# Redesigning a minibinder for a YdeI/OmpD-associated protein, one residue at a time

The target is a protein annotated as "Bacteriocin-protection, YdeI or OmpD-Associated", or possibly one domain of it: MTELGLHTVLWGSGPAAAIVLSDEQVESLGAGKAFPVSVTIGGRTARLRVARMGGKNLIGFSKAVRAELGVEIDQEVDAVIAVDTAERTVEEPPALAEALDADPALRGAFDALSYTARKEHARTVAEAKQEATRERRLARIIESLRG

The starting design is a minibinder of 85 residues: GEAAARRYAAFLIRQHEEAHAETPPGNRLLVAAFFRLLLNDAGAPEIADEYFRGVDFGALDFNDYDWDAFDRLEARVERAIREFQ

A model of the two together, with the target as the first chain:
Amino acid sequence: MTELGLHTVLWGSGPAAAIVLSDEQVESLGAGKAFPVSVTIGGRTARLRVARMGGKNLIGFSKAVRAELGVEIDQEVDAVIAVDTAERTVEEPPALAEALDADPALRGAFDALSYTARKEHARTVAEAKQEATRERRLARIIESLRG
Amino acid sequence: GEAAARRYAAFLIRQHEEAHAETPPGNRLLVAAFFRLLLNDAGAPEIADEYFRGVDFGALDFNDYDWDAFDRLEARVERAIREFQ
Repeated sequence: MTELGLHTVLWGSGPAAAIVLSDEQVESLGAGKAFPVSVTIGGRTARLRVARMGGKNLIGFSKAVRAELGVEIDQEVDAVIAVDTAERTVEEPPALAEALDADPALRGAFDALSYTARKEHARTVAEAKQEATRERRLARIIESLRG
Repeated sequence: GEAAARRYAAFLIRQHEEAHAETPPGNRLLVAAFFRLLLNDAGAPEIADEYFRGVDFGALDFNDYDWDAFDRLEARVERAIREFQ
């Protein structure tokens, strides 16, 4: 079991917020430089991510996450951080989910892709503002999965 | 000095303009956050506030981004910074 407990201040940069971790703290978690984590504060847990940005190790807290956890920028917090090994799910746009769910072979092929590849496919479909564009992008994804 | 800090901030803004053009829309908030951090660390928070006026950084969370693409971009920007300095 690998957990990191720390007492820290929720660092703020305008509306953006993060827990800052030292290199030693990230190394103690044993999952590399950037990885999913669960963060528990006050008995509430959010599924977040350690990332390195601009020479700093950060766990970012959106406004929505801060509201969920009941925390504010500049607040002192006692956090328990653990590597999150649960399956990395991608929110599938309805058009993508429907196409994949209708064909078990396509569903299997998509689920076998890396997290990054699955996320990128979902993003391109979700960002299409016109139905024709969305249909074209979805068709390309389906073709790639069958080929 | 102050003039050197302004030159560095201007360089960072040029790097962001180039990075933005190559960044997929889904990663643009993350990339903006990276450059905002760099500008703040350079002592140019007022410049960062003006340049990124209207960007909703409160929406930033790290879960829904293409981190492989970001890591490649960060490495390229870090090389450019070393060459500038």

The site centres on the target's strands and their neighbouring loops. Binder helices 2 and 4 gather around target M53 and G54, and helix 2 also reaches target S13. A long binder loop forms backbone hydrogen bonds with target S62 and K63, then crosses the strand carrying R47 to A51.

Every structure and every change in binding described here comes from a computational model, and none has been measured.

## A44→L

What does a leucine do in the binder loop after helix 2? Computed binding goes up, and this becomes the working design. Neither alanine nor leucine holds a steady contact with the target here. Elsewhere, binder A33 settles against target M53, while binder F62 leaves target R49. The benefit is presumably indirect, and the contacts do not establish its cause.

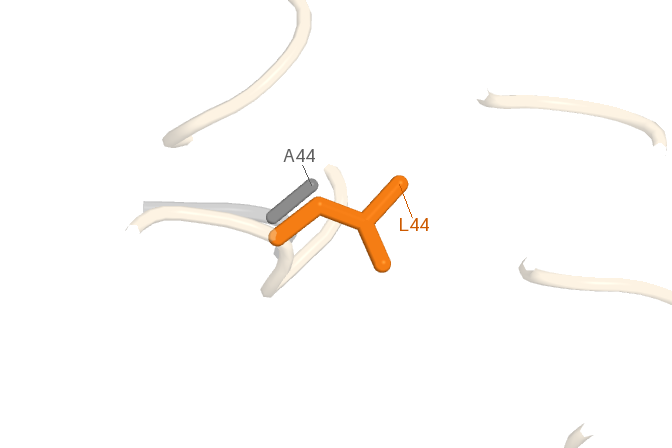
A44→L, with the old side chain gray and the new one orange; target residues, blue in the close-ups, are too distant to appear here. Dashes in these pictures mark polar contacts in a single prediction; the description keeps to bonds found in a majority of the models.

## D61→L

Can leucine stand in for an aspartate in the binder's long loop? The design ranks far lower, so D61 stays. The aspartate lies against target F61 and S62, whereas leucine keeps only S62. Nearby, binder N63 loses its hydrogen bond to target R88. A small, charged side chain may help hold this loop in shape.

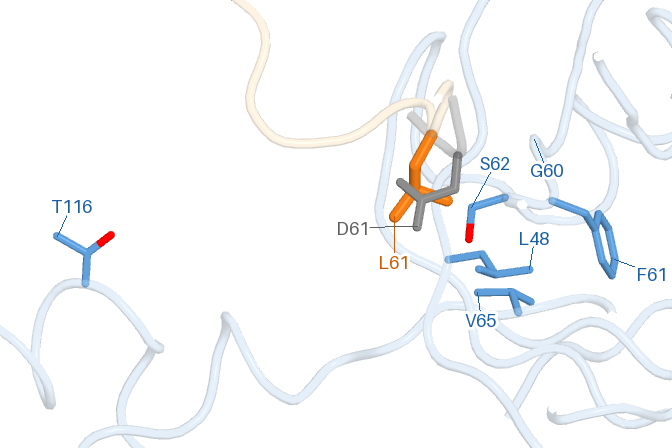
D61→L beside target L48, F61, S62 and V65.

## F57→I

Does binder position 57 need its aromatic ring? With isoleucine, predicted binding is about the same, and the working design keeps F57. Phenylalanine only grazes target P15 and A16, while isoleucine sits more firmly on P15. Binder D56 gains a salt bridge to target K63, but binder R36 loses a hydrogen bond to target S13, so the changes may cancel.

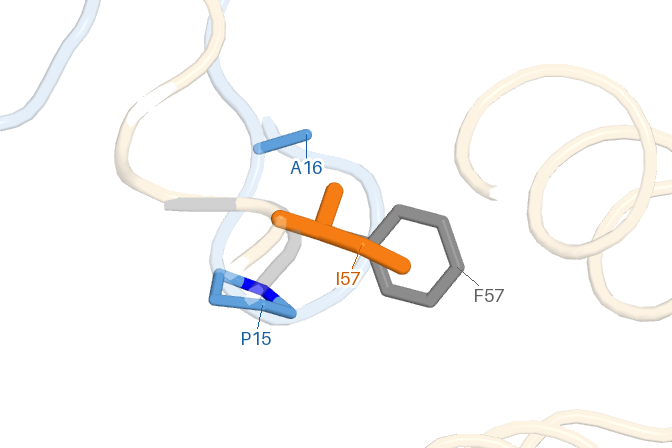
F57→I next to target P15 and A16.

## L37→F

How does a bulkier hydrophobic residue fare on helix 2? It is predicted to weaken binding and is dropped. Binder L37 rests against target M53 and K56; phenylalanine keeps K56 but trades M53 for G54. The backbone bond between binder L60 and target S62 also goes. The rigid ring probably fits beside the methionine less well than leucine does.

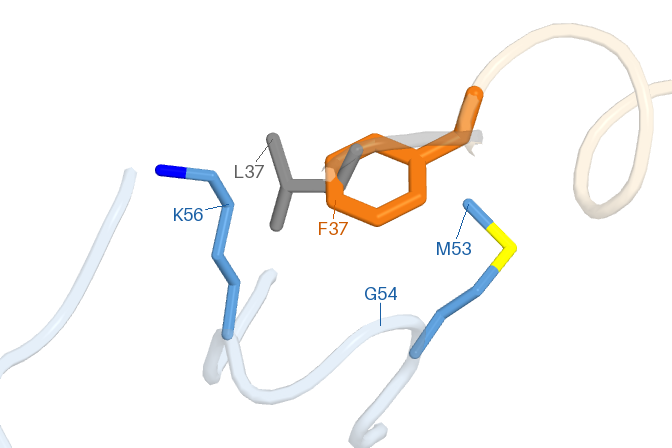
L37→F with target M53, G54 and K56.

## N63→T

What if one polar residue replaces another in the long loop? This design ranks lower, and N63 remains. The asparagine touches target L48 and hydrogen-bonds to target R88 and the backbone of R47. Threonine retains only the L48 contact, probably because its short hydroxyl side chain cannot match an amide's reach. New salt bridges from binder D64 to target R88 and K119 do not appear to compensate.

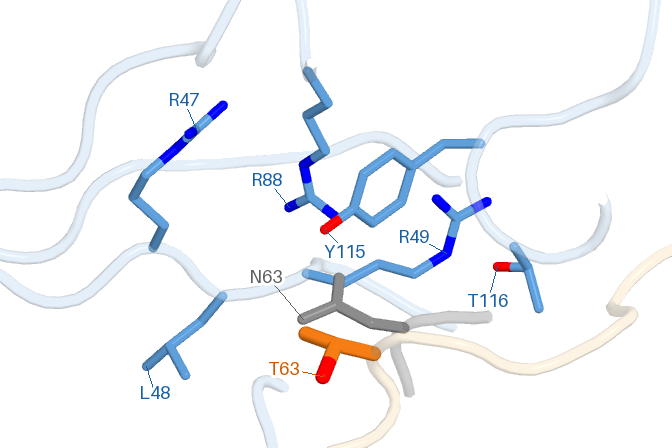
N63→T among target R47, L48, R49 and R88.

## D64→T

And a threonine one position along? Computed binding hardly moves, and D64 is retained. The aspartate nestles against target S114, Y115 and T116, hydrogen-bonding to the last two, whereas threonine merely brushes T116. Binder L60 also loses its backbone bond to target S62, while binder W67 gains contact with target M53. The contacts do not explain why these losses cost so little.

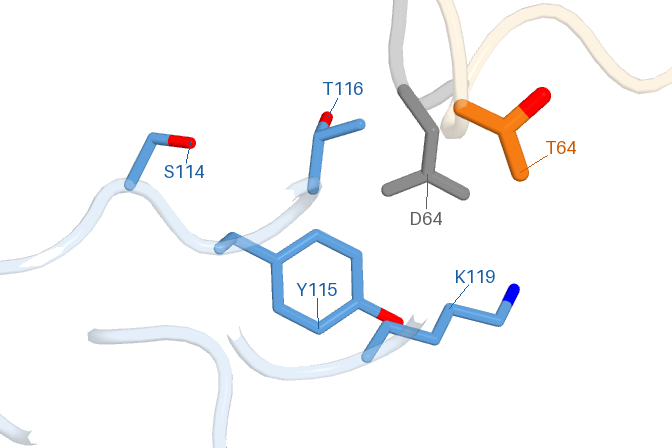
D64→T near target S114, Y115, T116 and K119.

## L37→P

What happens with proline in helix 2? By the model, the design is far less likely to bind, and it is set aside. Leucine's contacts with target M53 and K56 vanish, the binder shifts on the target, and binder L30 also leaves M53. Proline lacks the backbone NH that a helix uses for hydrogen bonding, so distortion may add to the lost packing.

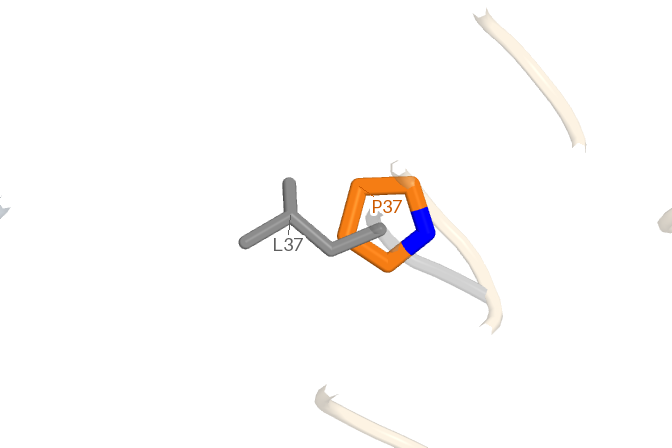
L37→P, with the old binder overlaid on the new pose and no target residue near enough to draw.

## E74→W

How does tryptophan compare with glutamate on helix 4? Computed binding falls sharply, so E74 stays. The glutamate hydrogen-bonds to the backbone of target G54, while tryptophan finds no lasting partner. Binder L30 also loses target M53, and binder L37 loses target K56. A carboxylate can accept a bond from a backbone NH, which may secure this target loop against both helices.

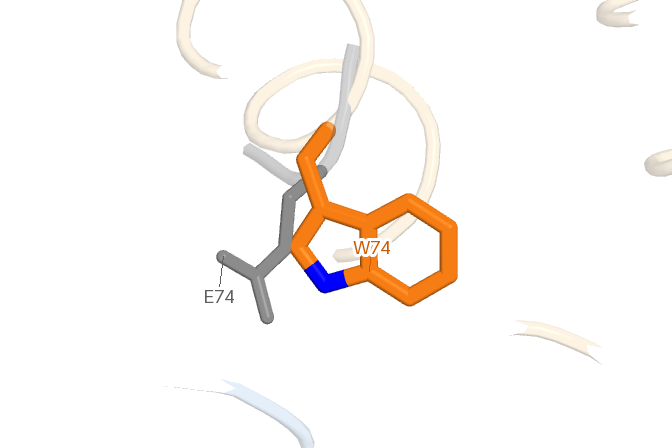
E74→W, with the old binder laid over the new pose and no target residue in range.

## G58→S

What does a small side chain do at the long loop's glycine? It is predicted to impair binding severely and is not kept. Serine preserves glycine's backbone bond to target K63 and even adds contact with target P15 and K63, although binder D64 loosens from target S114 and Y115. The local contacts do not explain the drop; perhaps the loop needs backbone angles that glycine adopts most easily.

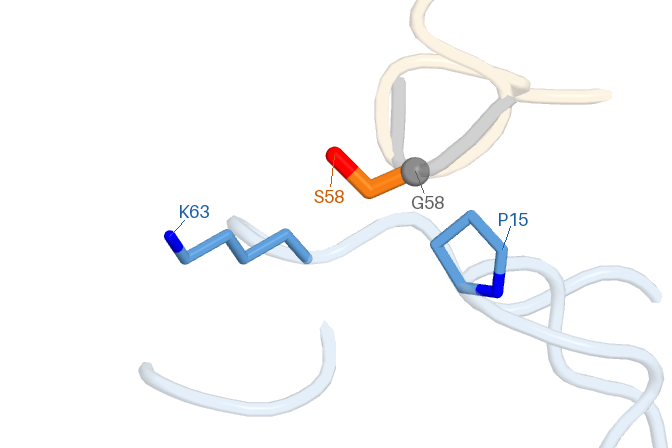
G58→S by target P15 and K63, with the old binder superimposed on the new pose.

## D61→M

Does flexible methionine suit binder position 61? The design ranks lower, leaving aspartate in place. Methionine keeps target S62, gives up F61 and reaches L48 and V65. The hydrogen bonds from binder L60 to target S62 and from binder N63 to target R88 disappear. Both hydrophobic replacements cost that R88 bond, which suggests that aspartate helps organise its neighbours.

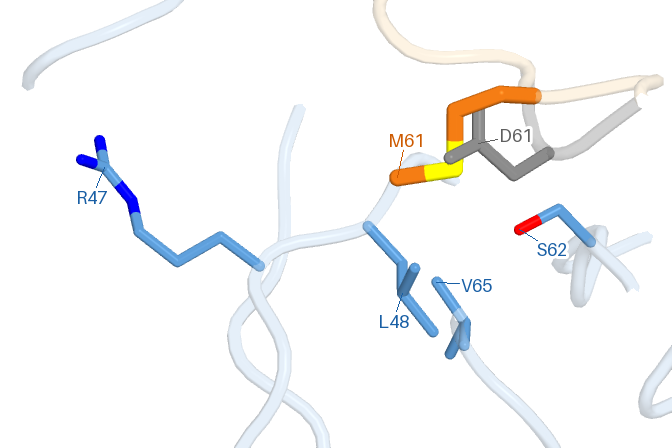
D61→M with target R47, L48, S62 and V65, the old binder overlaid on the new pose.

## F34→M

Can methionine do the job of a phenylalanine on helix 2? Predicted binding drops steeply, and F34 is kept. The ring covers target M53 and G54, while methionine reaches only M53. Binder L38 picks up the G54 contact without rescuing the design. A broad, rigid ring probably suits this patch better than a flexible chain.

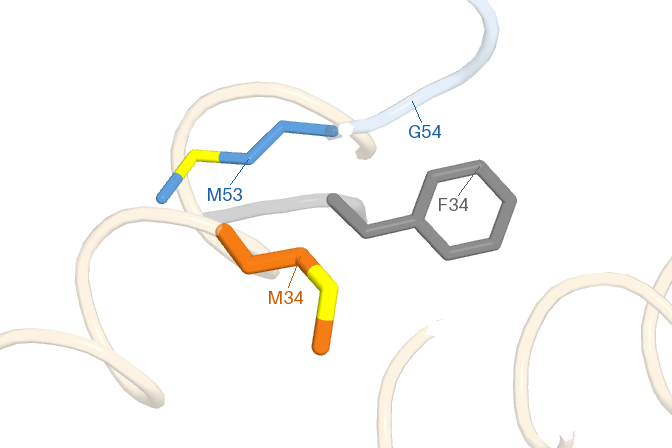
F34→M against target M53 and G54.

## L37→A

What if binder L37 is trimmed to alanine? The design ranks far lower and is discarded. Alanine makes neither of leucine's contacts with target M53 and K56, and little else changes. Because alanine is comfortable in helices, missing packing is the likely cause. Together with phenylalanine and proline, it points to a space suited to leucine's size and shape.

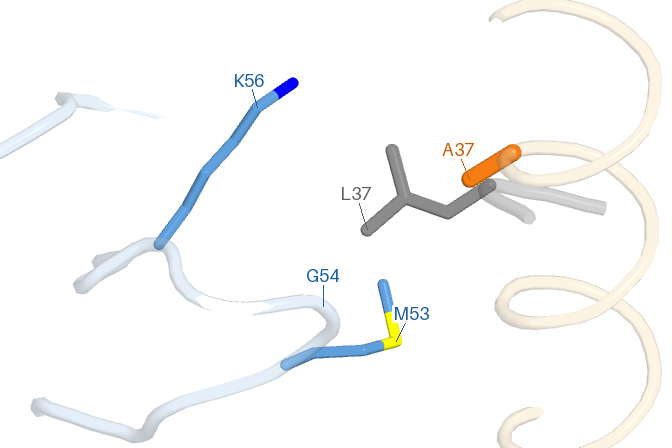
L37→A facing target M53, G54 and K56.

## D41→Y

What comes of a tyrosine further along helix 2? Computed binding goes down, so D41 remains. The aspartate only skims target G54 and K56, whereas tyrosine hydrogen-bonds to the G54 backbone and leans on K56. A negative charge near that lysine may be worth more than the closer contact.

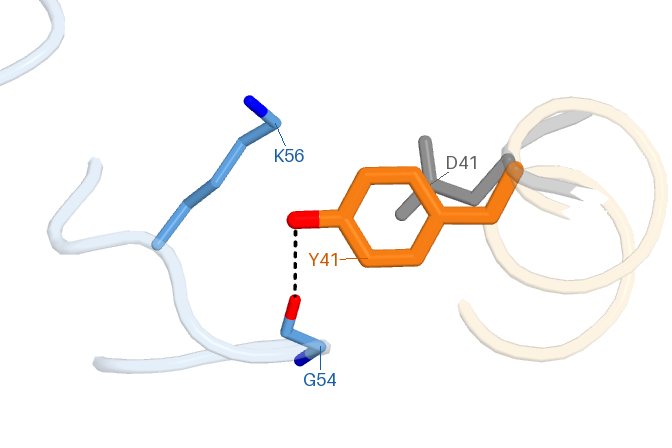
D41→Y alongside target G54 and K56.

## D56→G

Does the side chain of binder D56 matter? Removing it is predicted to weaken binding greatly, and the aspartate stays. It makes only glancing contact with target K63, and glycine has no steady partner. Further away, binder L30 leaves target M53 and binder R36 loses its bond to the target S13 backbone. Lost attraction to the lysine, a floppier loop, or both could be responsible.

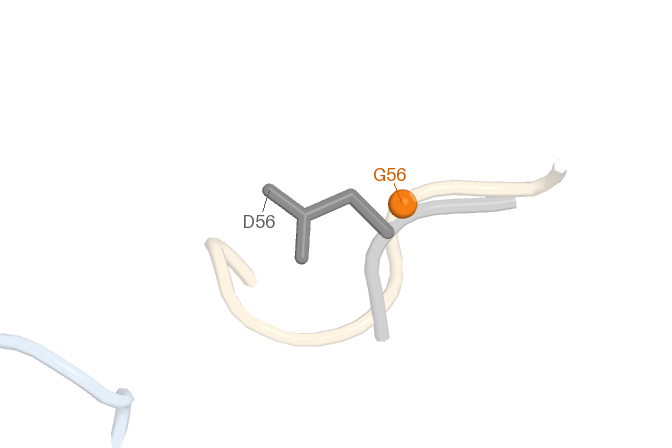
D56→G, with the old binder placed on the new pose and no target residue close enough to show.

## F70→Q

How does a polar side chain fare at this helix 4 position? The model finds the design less likely to bind, so F70 is retained. Phenylalanine presses against target M53, while glutamine makes no stable contact. Aromatic rings pair well with methionine's sulfur-containing side chain, and an amide is probably a poor substitute.

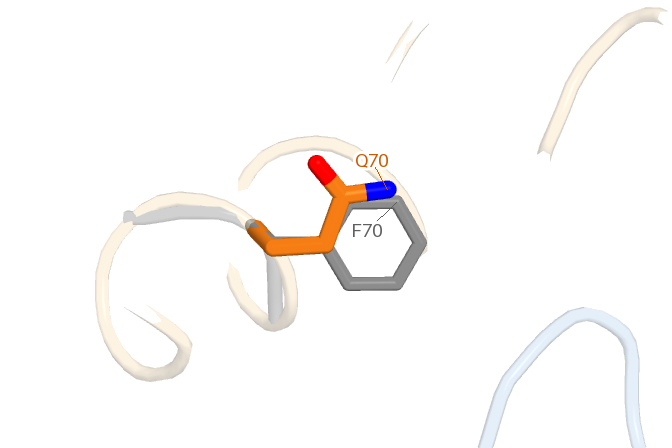
F70→Q, with the old binder aligned to the new pose and no target residue within drawing distance.

## F62→M

What about methionine in place of binder F62 in the long loop? It ranks far below the working design and is not carried forward. The ring spans target A51, M53, L58 and G60, but methionine holds only the last two. The small target residues A51 and G60 plausibly leave a shallow hollow that a flat ring fills better.

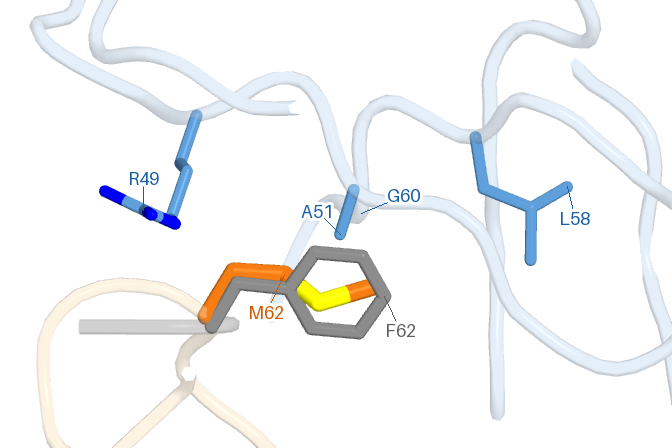
F62→M over target R49, A51, L58 and G60, with the old binder overlaid on the new pose.

## P24→E

What follows when glutamate replaces a proline in the loop before helix 2? The replacement is predicted to strengthen binding and joins A44→L in the working design. Neither residue has a steady target contact, but helix 2 changes partners. Binder A33 moves from target M53 to P15, and binder R36 exchanges its bonds to target S13 for bonds to the G14 and P15 backbone. Releasing proline's constraint may let the helix settle differently, though the added charge could also contribute.

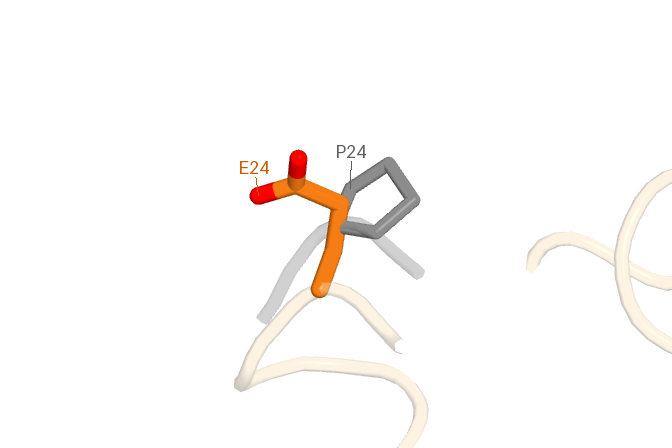
P24→E, with no target residue near enough to appear.

## F57→H

Does a polar ring suit binder position 57? Computed binding goes down relative to the new working design, and F57 stays. Histidine sits against target P15, where phenylalanine lightly touches P15 and A16. However, binder A33 loses target P15, and binder R36 loses its bonds to target G14 and P15. Since isoleucine is tolerated in the earlier working design, hydrophobic character may matter more here than a ring.

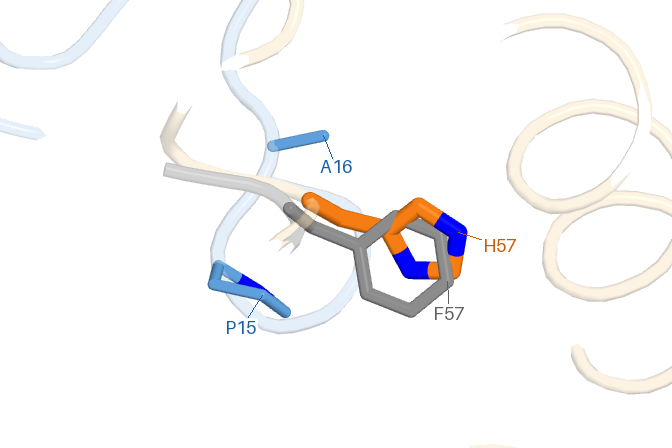
F57→H by target P15 and A16, with the old binder superimposed on the new pose.

## A44→L + P24→E

The best design overall carries A44→L + P24→E: GEAAARRYAAFLIRQHEEAHAETEPGNRLLVAAFFRLLLNDAGLPEIADEYFRGVDFGALDFNDYDWDAFDRLEARVERAIREFQ

It ranks far higher than the starting design, and the model is confident in its predicted interface.

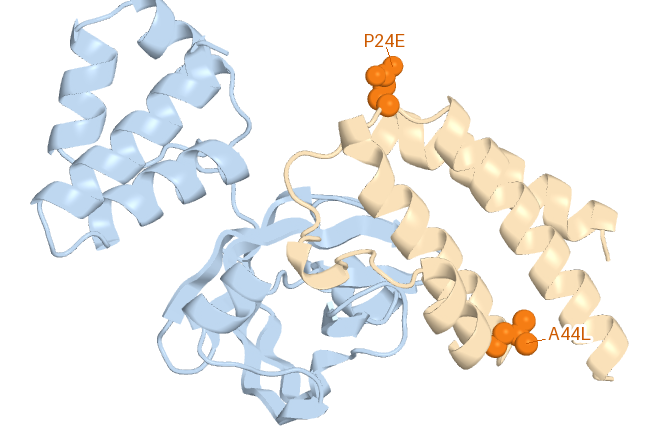
The final complex, with the target pale blue, the binder pale orange and the side chains from A44→L + P24→E as orange spheres.

## What this target wants from a binder

The predictions favor a hydrophobic collar around target M53, with aromatic rings at binder positions 34 and 70 and leucine at 37. They also favor phenylalanine at binder position 62, lying over target A51, L58 and G60. Binder L30 and W67 add to the packing, although neither is varied here.

Around that core, the model prefers specific polar partners: binder E74 for the target G54 backbone, binder N63 for target R47 and R88, and binder D41, which forms a salt bridge with target K56 in the final complex. Binder R36 and N40, also untested, bond to the backbone of the target loop from G12 to P15. In the binder's long loop, the predictions favor glycine at 58, aspartates at 56 and 61, and a hydrophobic residue at 57, while position 64 tolerates threonine.

By the model, the things to avoid are shrinking or enlarging binder L37, removing the core's rings, and trading the acidic residues at 41, 61 or 74 for bulky or greasy ones, even when that adds contact. Both predicted gains come from binder loop positions with no steady target contact, so the predictions favor preserving the interface side chains and exploring the loops on either side of helix 2.